A binder for this site on 3-hydroxybutyryl-CoA dehydratase, an enzyme from Pseudomonadota, faces a mixed chemical problem. Greasy side chains lie among arginines and polar backbone groups, so it has to cover the hydrophobic surface without leaving the polar atoms stranded. The structures and binding effects described here all come from computation, and none from measurement.

The target: MEKSFITDDLRKRVGSELGRAEYEIEKGRIRSLADATLDDNPLYQDGEVARGSRYGGMIAPPAIVWPIIPPQMDWYVTQYDFPLKRLLNAGFEQELFEPVRPGDRLTGVVTLAELEEKEGRIGHMVFFHFDVVWTNQRDQKVMSLRQSFIKY

The starting design, a 64-residue minibinder: MKKFSKKKAQERYPELTDDDFEFVEEVGVDLKNPLEAAYAILEIAAQYTGKKNITDEDLRQLFD

Structure prediction before any mutation:
Amino acid sequence: MEKSFITDDLRKRVGSELGRAEYEIEKGRIRSLADATLDDNPLYQDGEVARGSRYGGMIAPPAIVWPIIPPQMDWYVTQYDFPLKRLLNAGFEQELFEPVRPGDRLTGVVTLAELEEKEGRIGHMVFFHFDVVWTNQRDQKVMSLRQSFIKY
Amino acid sequence: MKKFSKKKAQERYPELTDDDFEFVEEVGVDLKNPLEAAYAILEIAAQYTGKKNITDEDLRQLFD
């Protein structure tokens, strides 16, 4: 077990729910993300195209929750004293269910889903894979999301 | 949605190297996914610059 940075205590956390956090999705946040990515999709605008769509109104882009780092995840990402100090945002995998709309109140249930240790050209890496299941105020699932970070 | 621009990223953050982009791809980040690419590259850029928070303004600078 030489050179493993994953302690027994950390391994025991895998599969456990780390906690829950609640966020309100505002129209301005939807527009800010769409504008930041130069996404002119009219479904992300409060206008006639969105109102006439099968959604009946403005919706959020699928990535609306990507910038959200719940406190229980953030602790592992930025505060946990870990030997490898550099950080990479290693991407997102998601499945979409119900659309997200302005005013929705989303609850994210955070799980430490998986840890991986790998060697690459840059050296030793530890992957932290978090699962966040997002539900709205009507208890409908909107998204299953895996967010991954690398410490290296 | 517009594409992530390596050229704009290096213009904005000249500390970014070709090895940084290769590393991001090596670990499985899809540089053709504009937002996934932006968050990965901005995290590396933050290590060069000391910036703590990635904002929508930071994202805006990386798309064509």

Each round makes one edit to the working design, the best version so far, and is judged against it.

## Round 1: L59M

L59M leaves the prediction about where it was. The binder's L59, in helix 4, only grazes the target's A36, and the more flexible methionine does the same. The working design keeps leucine.

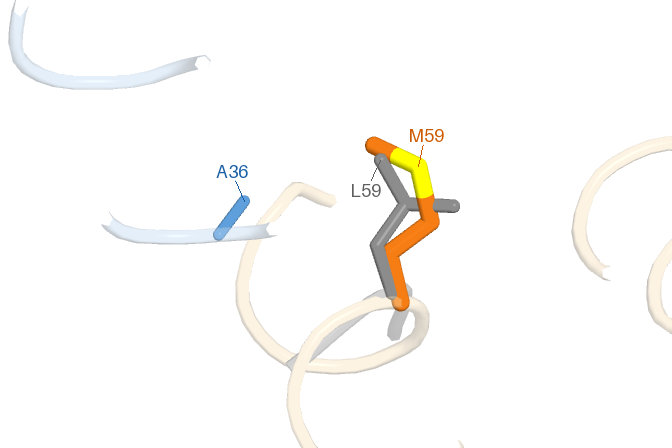
L59M beside the target's A36, with the old side chain in gray, the new one in orange and the target in blue. Here and below, any dashes link polar atoms that lie close in one sampled model; the text counts only contacts that most of the models share.

## Round 2: F23L

With F23L, the binder is about as likely to bind, by the model. F23, in helix 2, nestles against the target's L88, I122, M125 and Y152. Leucine loses M125 but holds the others, so this largely hydrophobic patch seems not to require a ring. F23 stays.

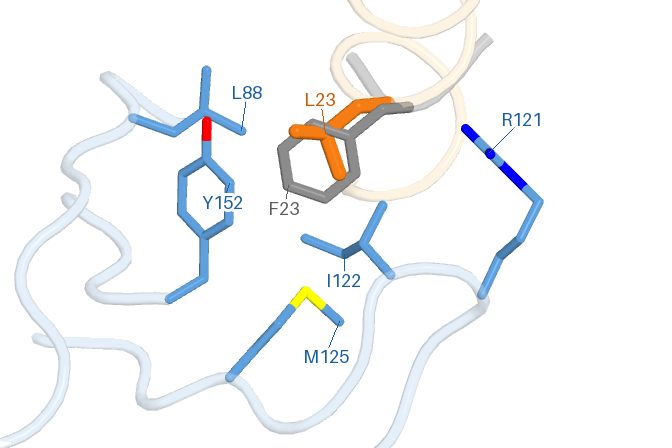
F23L among the target's L88, R121, I122, M125 and Y152.

## Round 3: E26F

E26F comes out behind in the prediction. The binder's E26, in helix 2, lies along the target's R121 and hydrogen-bonds to its backbone. Phenylalanine cannot make that bond and rests against the target's G120 instead, while the binder's V27 loses touch with the target's M125. Either loss could contribute, and the edit is dropped.

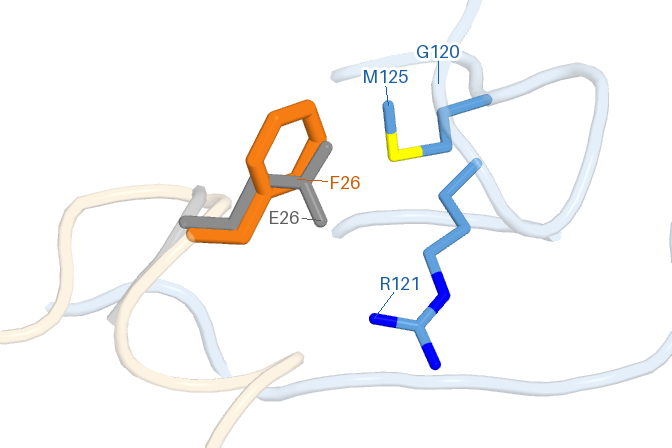
E26F with the target's G120, R121 and M125.

## Round 4: E36R

By the model, E36R makes the binder far less likely to bind. The binder's E36, in helix 3, sits against the target's G91. Arginine moves over to the target's F92, touching it and hydrogen-bonding to its backbone, but the binder's Y39 loses its own contact with F92. The new bond may come at the expense of that aromatic packing. Glutamate is kept.

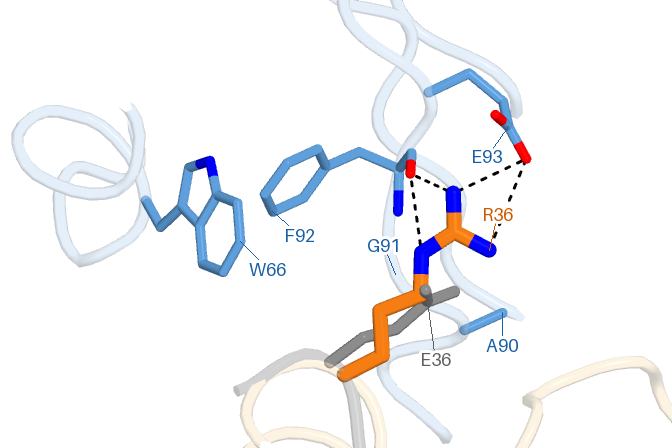
E36R near the target's W66, A90, G91, F92 and E93.

## Round 5: M1K

M1K makes no real difference to the prediction. The methionine at the binder's N-terminus leans on the target's T37 and D39, whereas lysine finds no lasting partner. Those contacts appear to be worth little, though the working design retains M1.

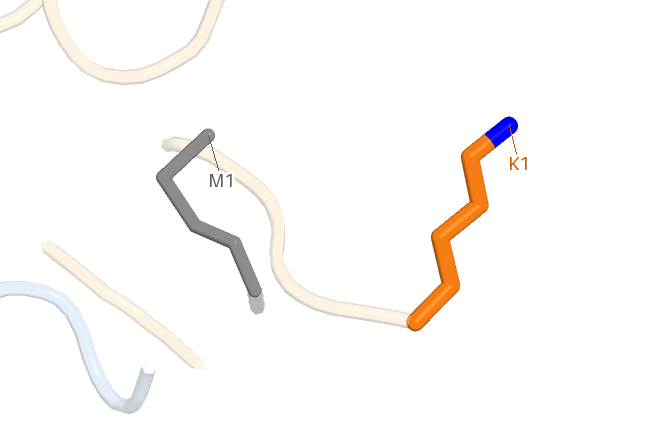
M1K, with the old binder laid onto the new pose and no target residue near enough to draw.

## Round 6: L35M

The prediction for L35M is roughly level with the working design. L35, in the binder's helix 3, meets the target's W66. Methionine keeps that contact and also reaches the target's L33, T37 and A63. Touching more residues brings no evident gain here, so leucine remains.

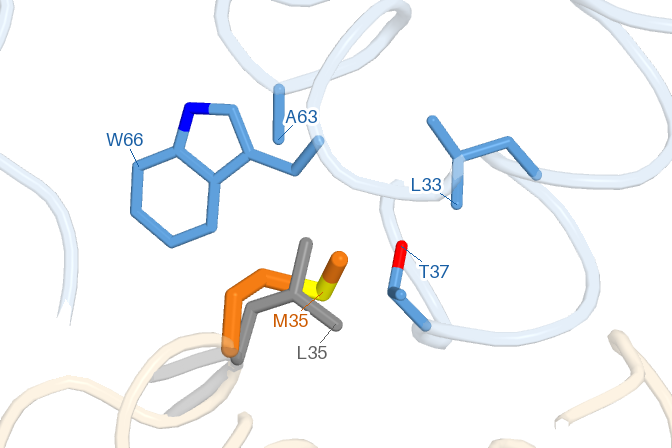
L35M with the target's L33, T37, A63 and W66.

## Round 7: E36K

E36K comes out neither ahead nor behind. Lysine gives up glutamate's contact with the target's G91, lies against W66 and F92, hydrogen-bonds to the F92 backbone and forms a salt bridge with the target's E93. Positive charge alone is therefore unlikely to explain arginine's result. Lysine leaves the binder's Y39 contacts intact, which may be why it is tolerated. It is not adopted.

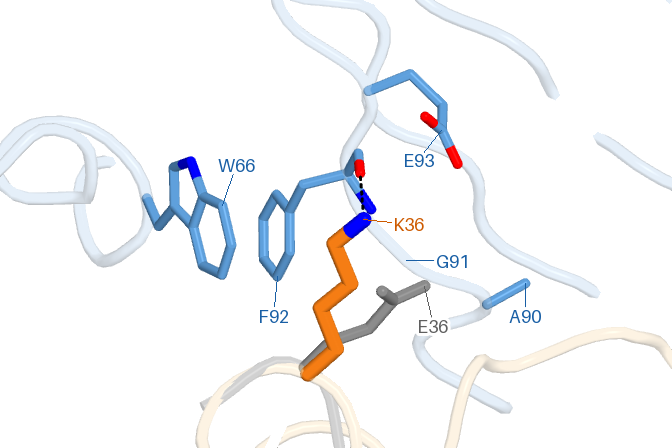
E36K near the target's W66, A90, G91, F92 and E93.

## Round 8: E36Y

E36Y falls behind in the prediction and is discarded. Like lysine, tyrosine trades the target's G91 for W66, F92 and a hydrogen bond to the F92 backbone. It has no salt bridge, however, and the binder's Y39 slips off the target's P67. All three replacements make the same backbone bond, yet the two with broad, flat groups disturb Y39 and fare worse, which suggests crowding.

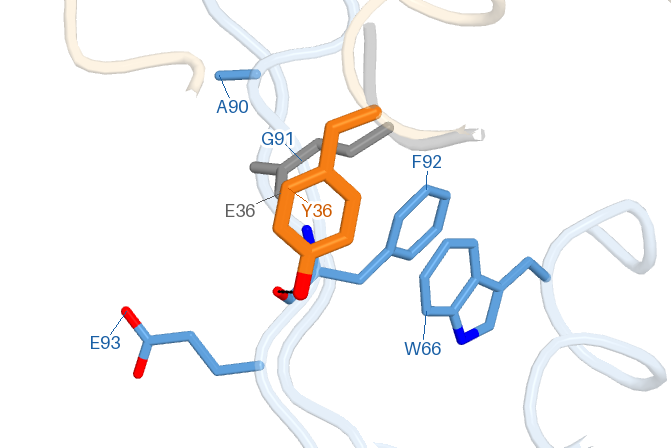
E36Y near the target's W66, A90, G91, F92 and E93.

## Round 9: R60W

The model rates R60W as less likely to bind. The binder's R60, in helix 4, rests on the target's A36. Tryptophan does too, and a hydrogen bond appears between the two backbones. The contacts don't explain the setback, though a bulky ring may suit this spot less than a flexible, charged chain. R60 stays.

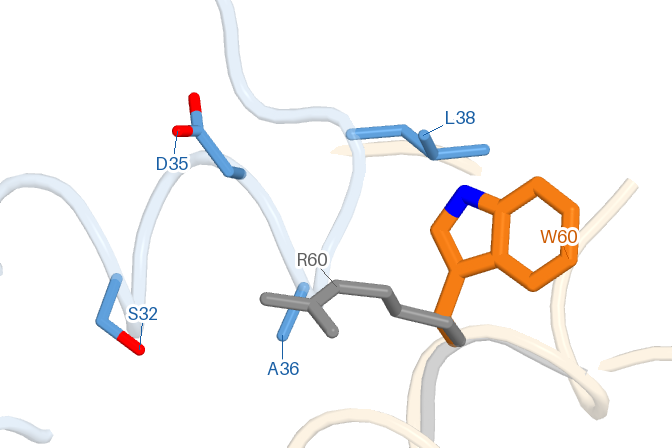
R60W beside the target's S32, D35, A36 and L38.

## Round 10: E22Y

E22Y has little effect on the prediction. E22, in the binder's helix 2, forms a salt bridge with the target's R121, which tyrosine merely brushes. The bridge may be dispensable because the binder's D19 pairs with the same arginine. The working design is unchanged.

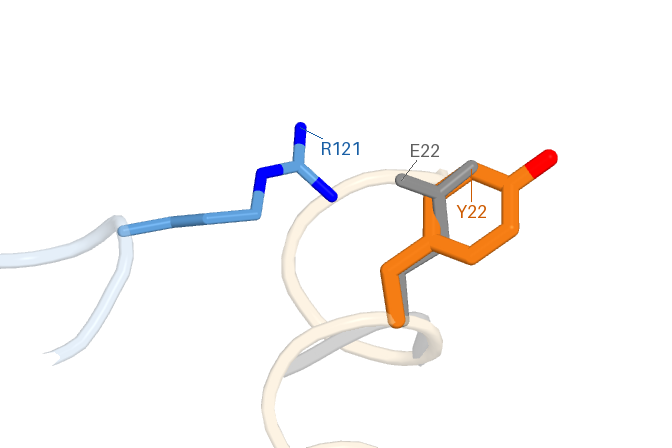
E22Y next to the target's R121.

## Round 11: R60K

R60K ends up about even in the prediction and is set aside. Lysine keeps arginine's charge and its contact with the target's A36, and gains the backbone bond seen with tryptophan. The binder's Y39 also loses the target's P67, so that loss alone probably does not explain round 8.

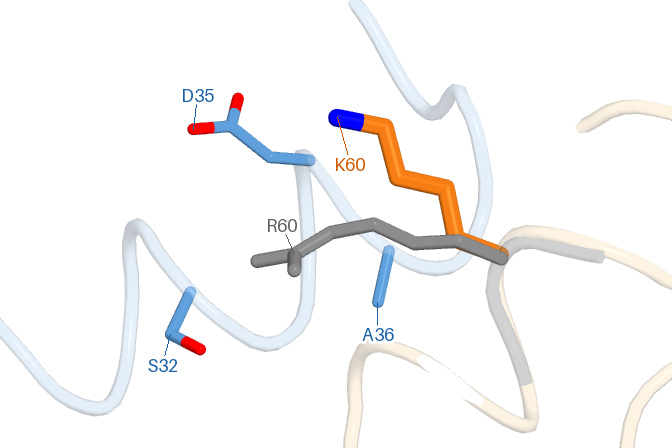
R60K beside the target's S32, D35 and A36.

## Round 12: E43S

E43S comes out ahead in the prediction. The binder's E43, in helix 3, presses against L87 and L88 on a target strand. Serine sits against L88 and N89 and hydrogen-bonds to the N89 backbone. A small hydroxyl plausibly suits this strand better than a long, charged side chain, which is costly to strip of water beside leucines. E43S joins the working design.

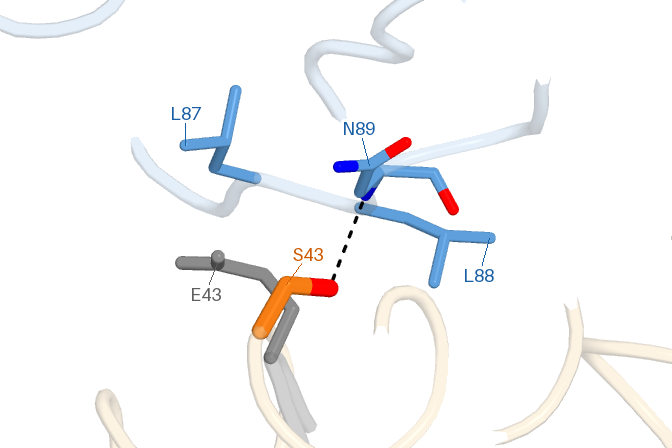
E43S along the target's L87, L88 and N89.

## Round 13: F23L

Tried on the serine-bearing design, F23L again leaves predicted binding much the same. Leucine keeps the target's L88, I122 and Y152 and lets go of M125. Elsewhere, the binder's V27 picks up the target's L88 and F127, its E36 bonds to the target's F92 backbone, and its R60 loses a bond to the target's D35 backbone. These shifts may offset one another, and F23 is retained.

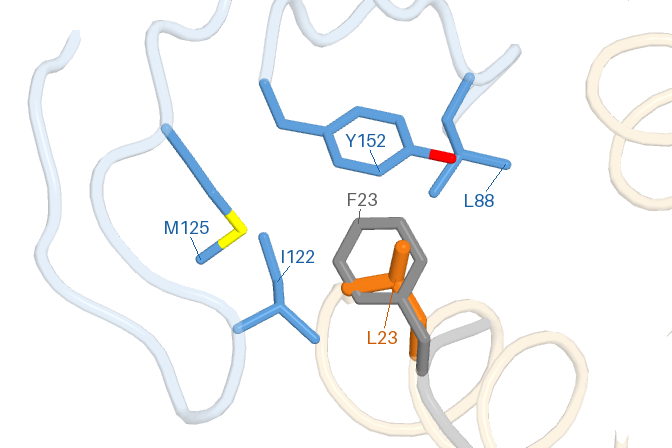
F23L among the target's L88, I122, M125 and Y152.

## Round 14: D56A

D56A is, by the model, about as likely to bind. D56, in the binder's helix 4, makes a salt bridge with the target's R29 and a hydrogen bond with S32, and touches S32 and A36. Alanine only skims those last two. Meanwhile the binder's L59 settles on the target's A36, and its R60 gains a backbone bond to A36 and contact with the target's L38, perhaps compensating. The edit is not carried forward.

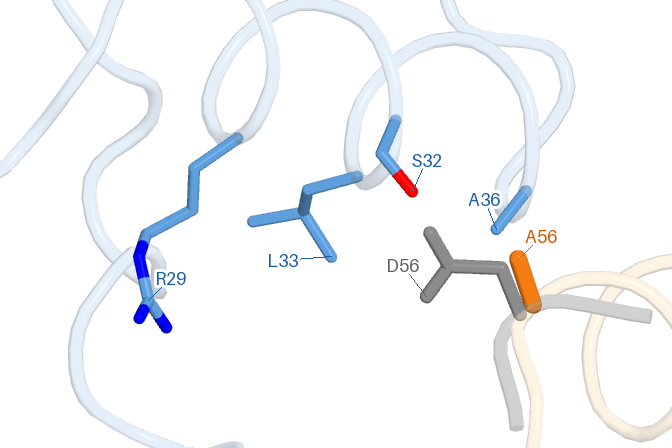
D56A with the target's R29, S32, L33 and A36.

## Round 15: R60K

A second try of R60K also draws level in the prediction. In the working design, R60 now hydrogen-bonds to the target's D35 backbone as well as touching A36. Lysine gives up that bond, keeps A36 and adds the target's L38. Either flexible, positive side chain seems to serve, and arginine stays.

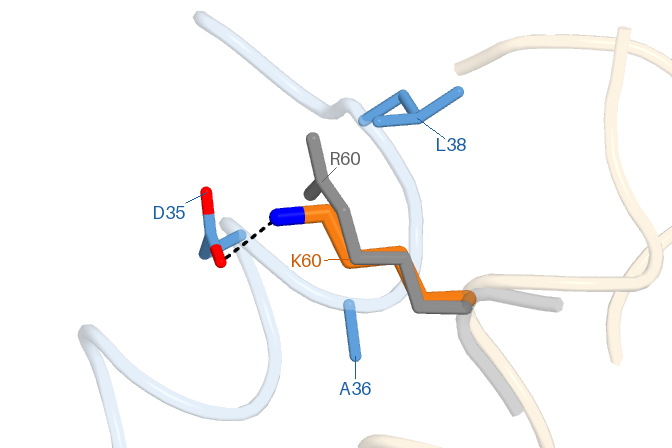
R60K beside the target's D35, A36 and L38.

## Round 16: F63I

With F63I, the binder is more likely to bind, by the model. Both the old and new side chains, in the binder's C-terminal loop, lie against the target's T37. The binder's R60 swaps its bond to the target's D35 backbone for contact with L38, and its Y39 loses a contact with the target's W66. The compact isoleucine may fit better beside threonine, but the contacts offer no clear reason. The edit is kept.

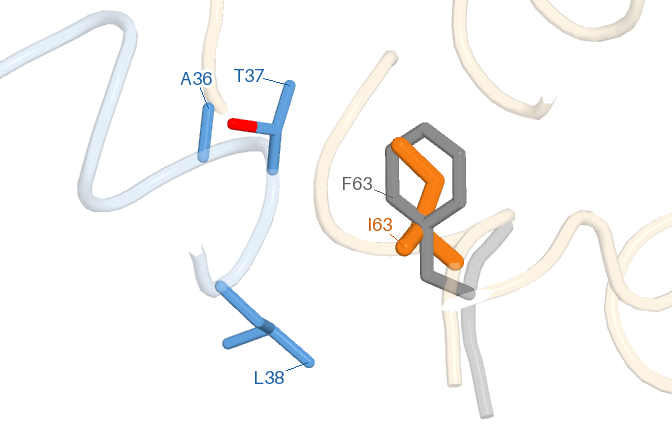
F63I near the target's A36, T37 and L38.

## What this target wants

The best design overall carries E43S+F63I. It comes out far ahead of the start in the prediction, with a confidently modelled interface.

Its sequence: MKKFSKKKAQERYPELTDDDFEFVEEVGVDLKNPLEAAYAILSIAAQYTGKKNITDEDLRQLID

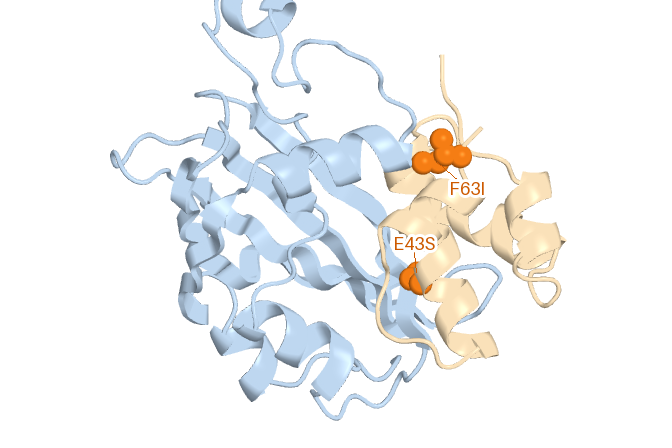
The final complex, with the target in pale blue, the binder in pale orange and the side chains that differ from the start as orange spheres.

The predictions favor a hydrophobic core with well-placed polar contacts. The binder's F23, V27 and I44 cover the target's patch around L88, M125 and I150, while its L35 meets W66 and its Y39 meets P67 and F92. Leucine serves about as well at binder position 23, as does methionine at 35. Positions 27, 39 and 44 were never edited, so their roles rest on modelled contacts alone.

Among the side chains tried, the predictions prefer small, polar serine at binder position 43, bonded to the target's N89 backbone, and isoleucine at 63, against the target's T37. They also favor keeping glutamate at binder position 26 for the target's R121 backbone, glutamate or lysine at 36, and arginine or lysine at 60.

The edits to avoid are phenylalanine at 26, tryptophan at 60, and tyrosine or especially arginine at 36. The salt bridges from binder positions 22 and 56 can each be given up with little predicted change, and extra contacts or hydrogen bonds do not by themselves improve predicted binding.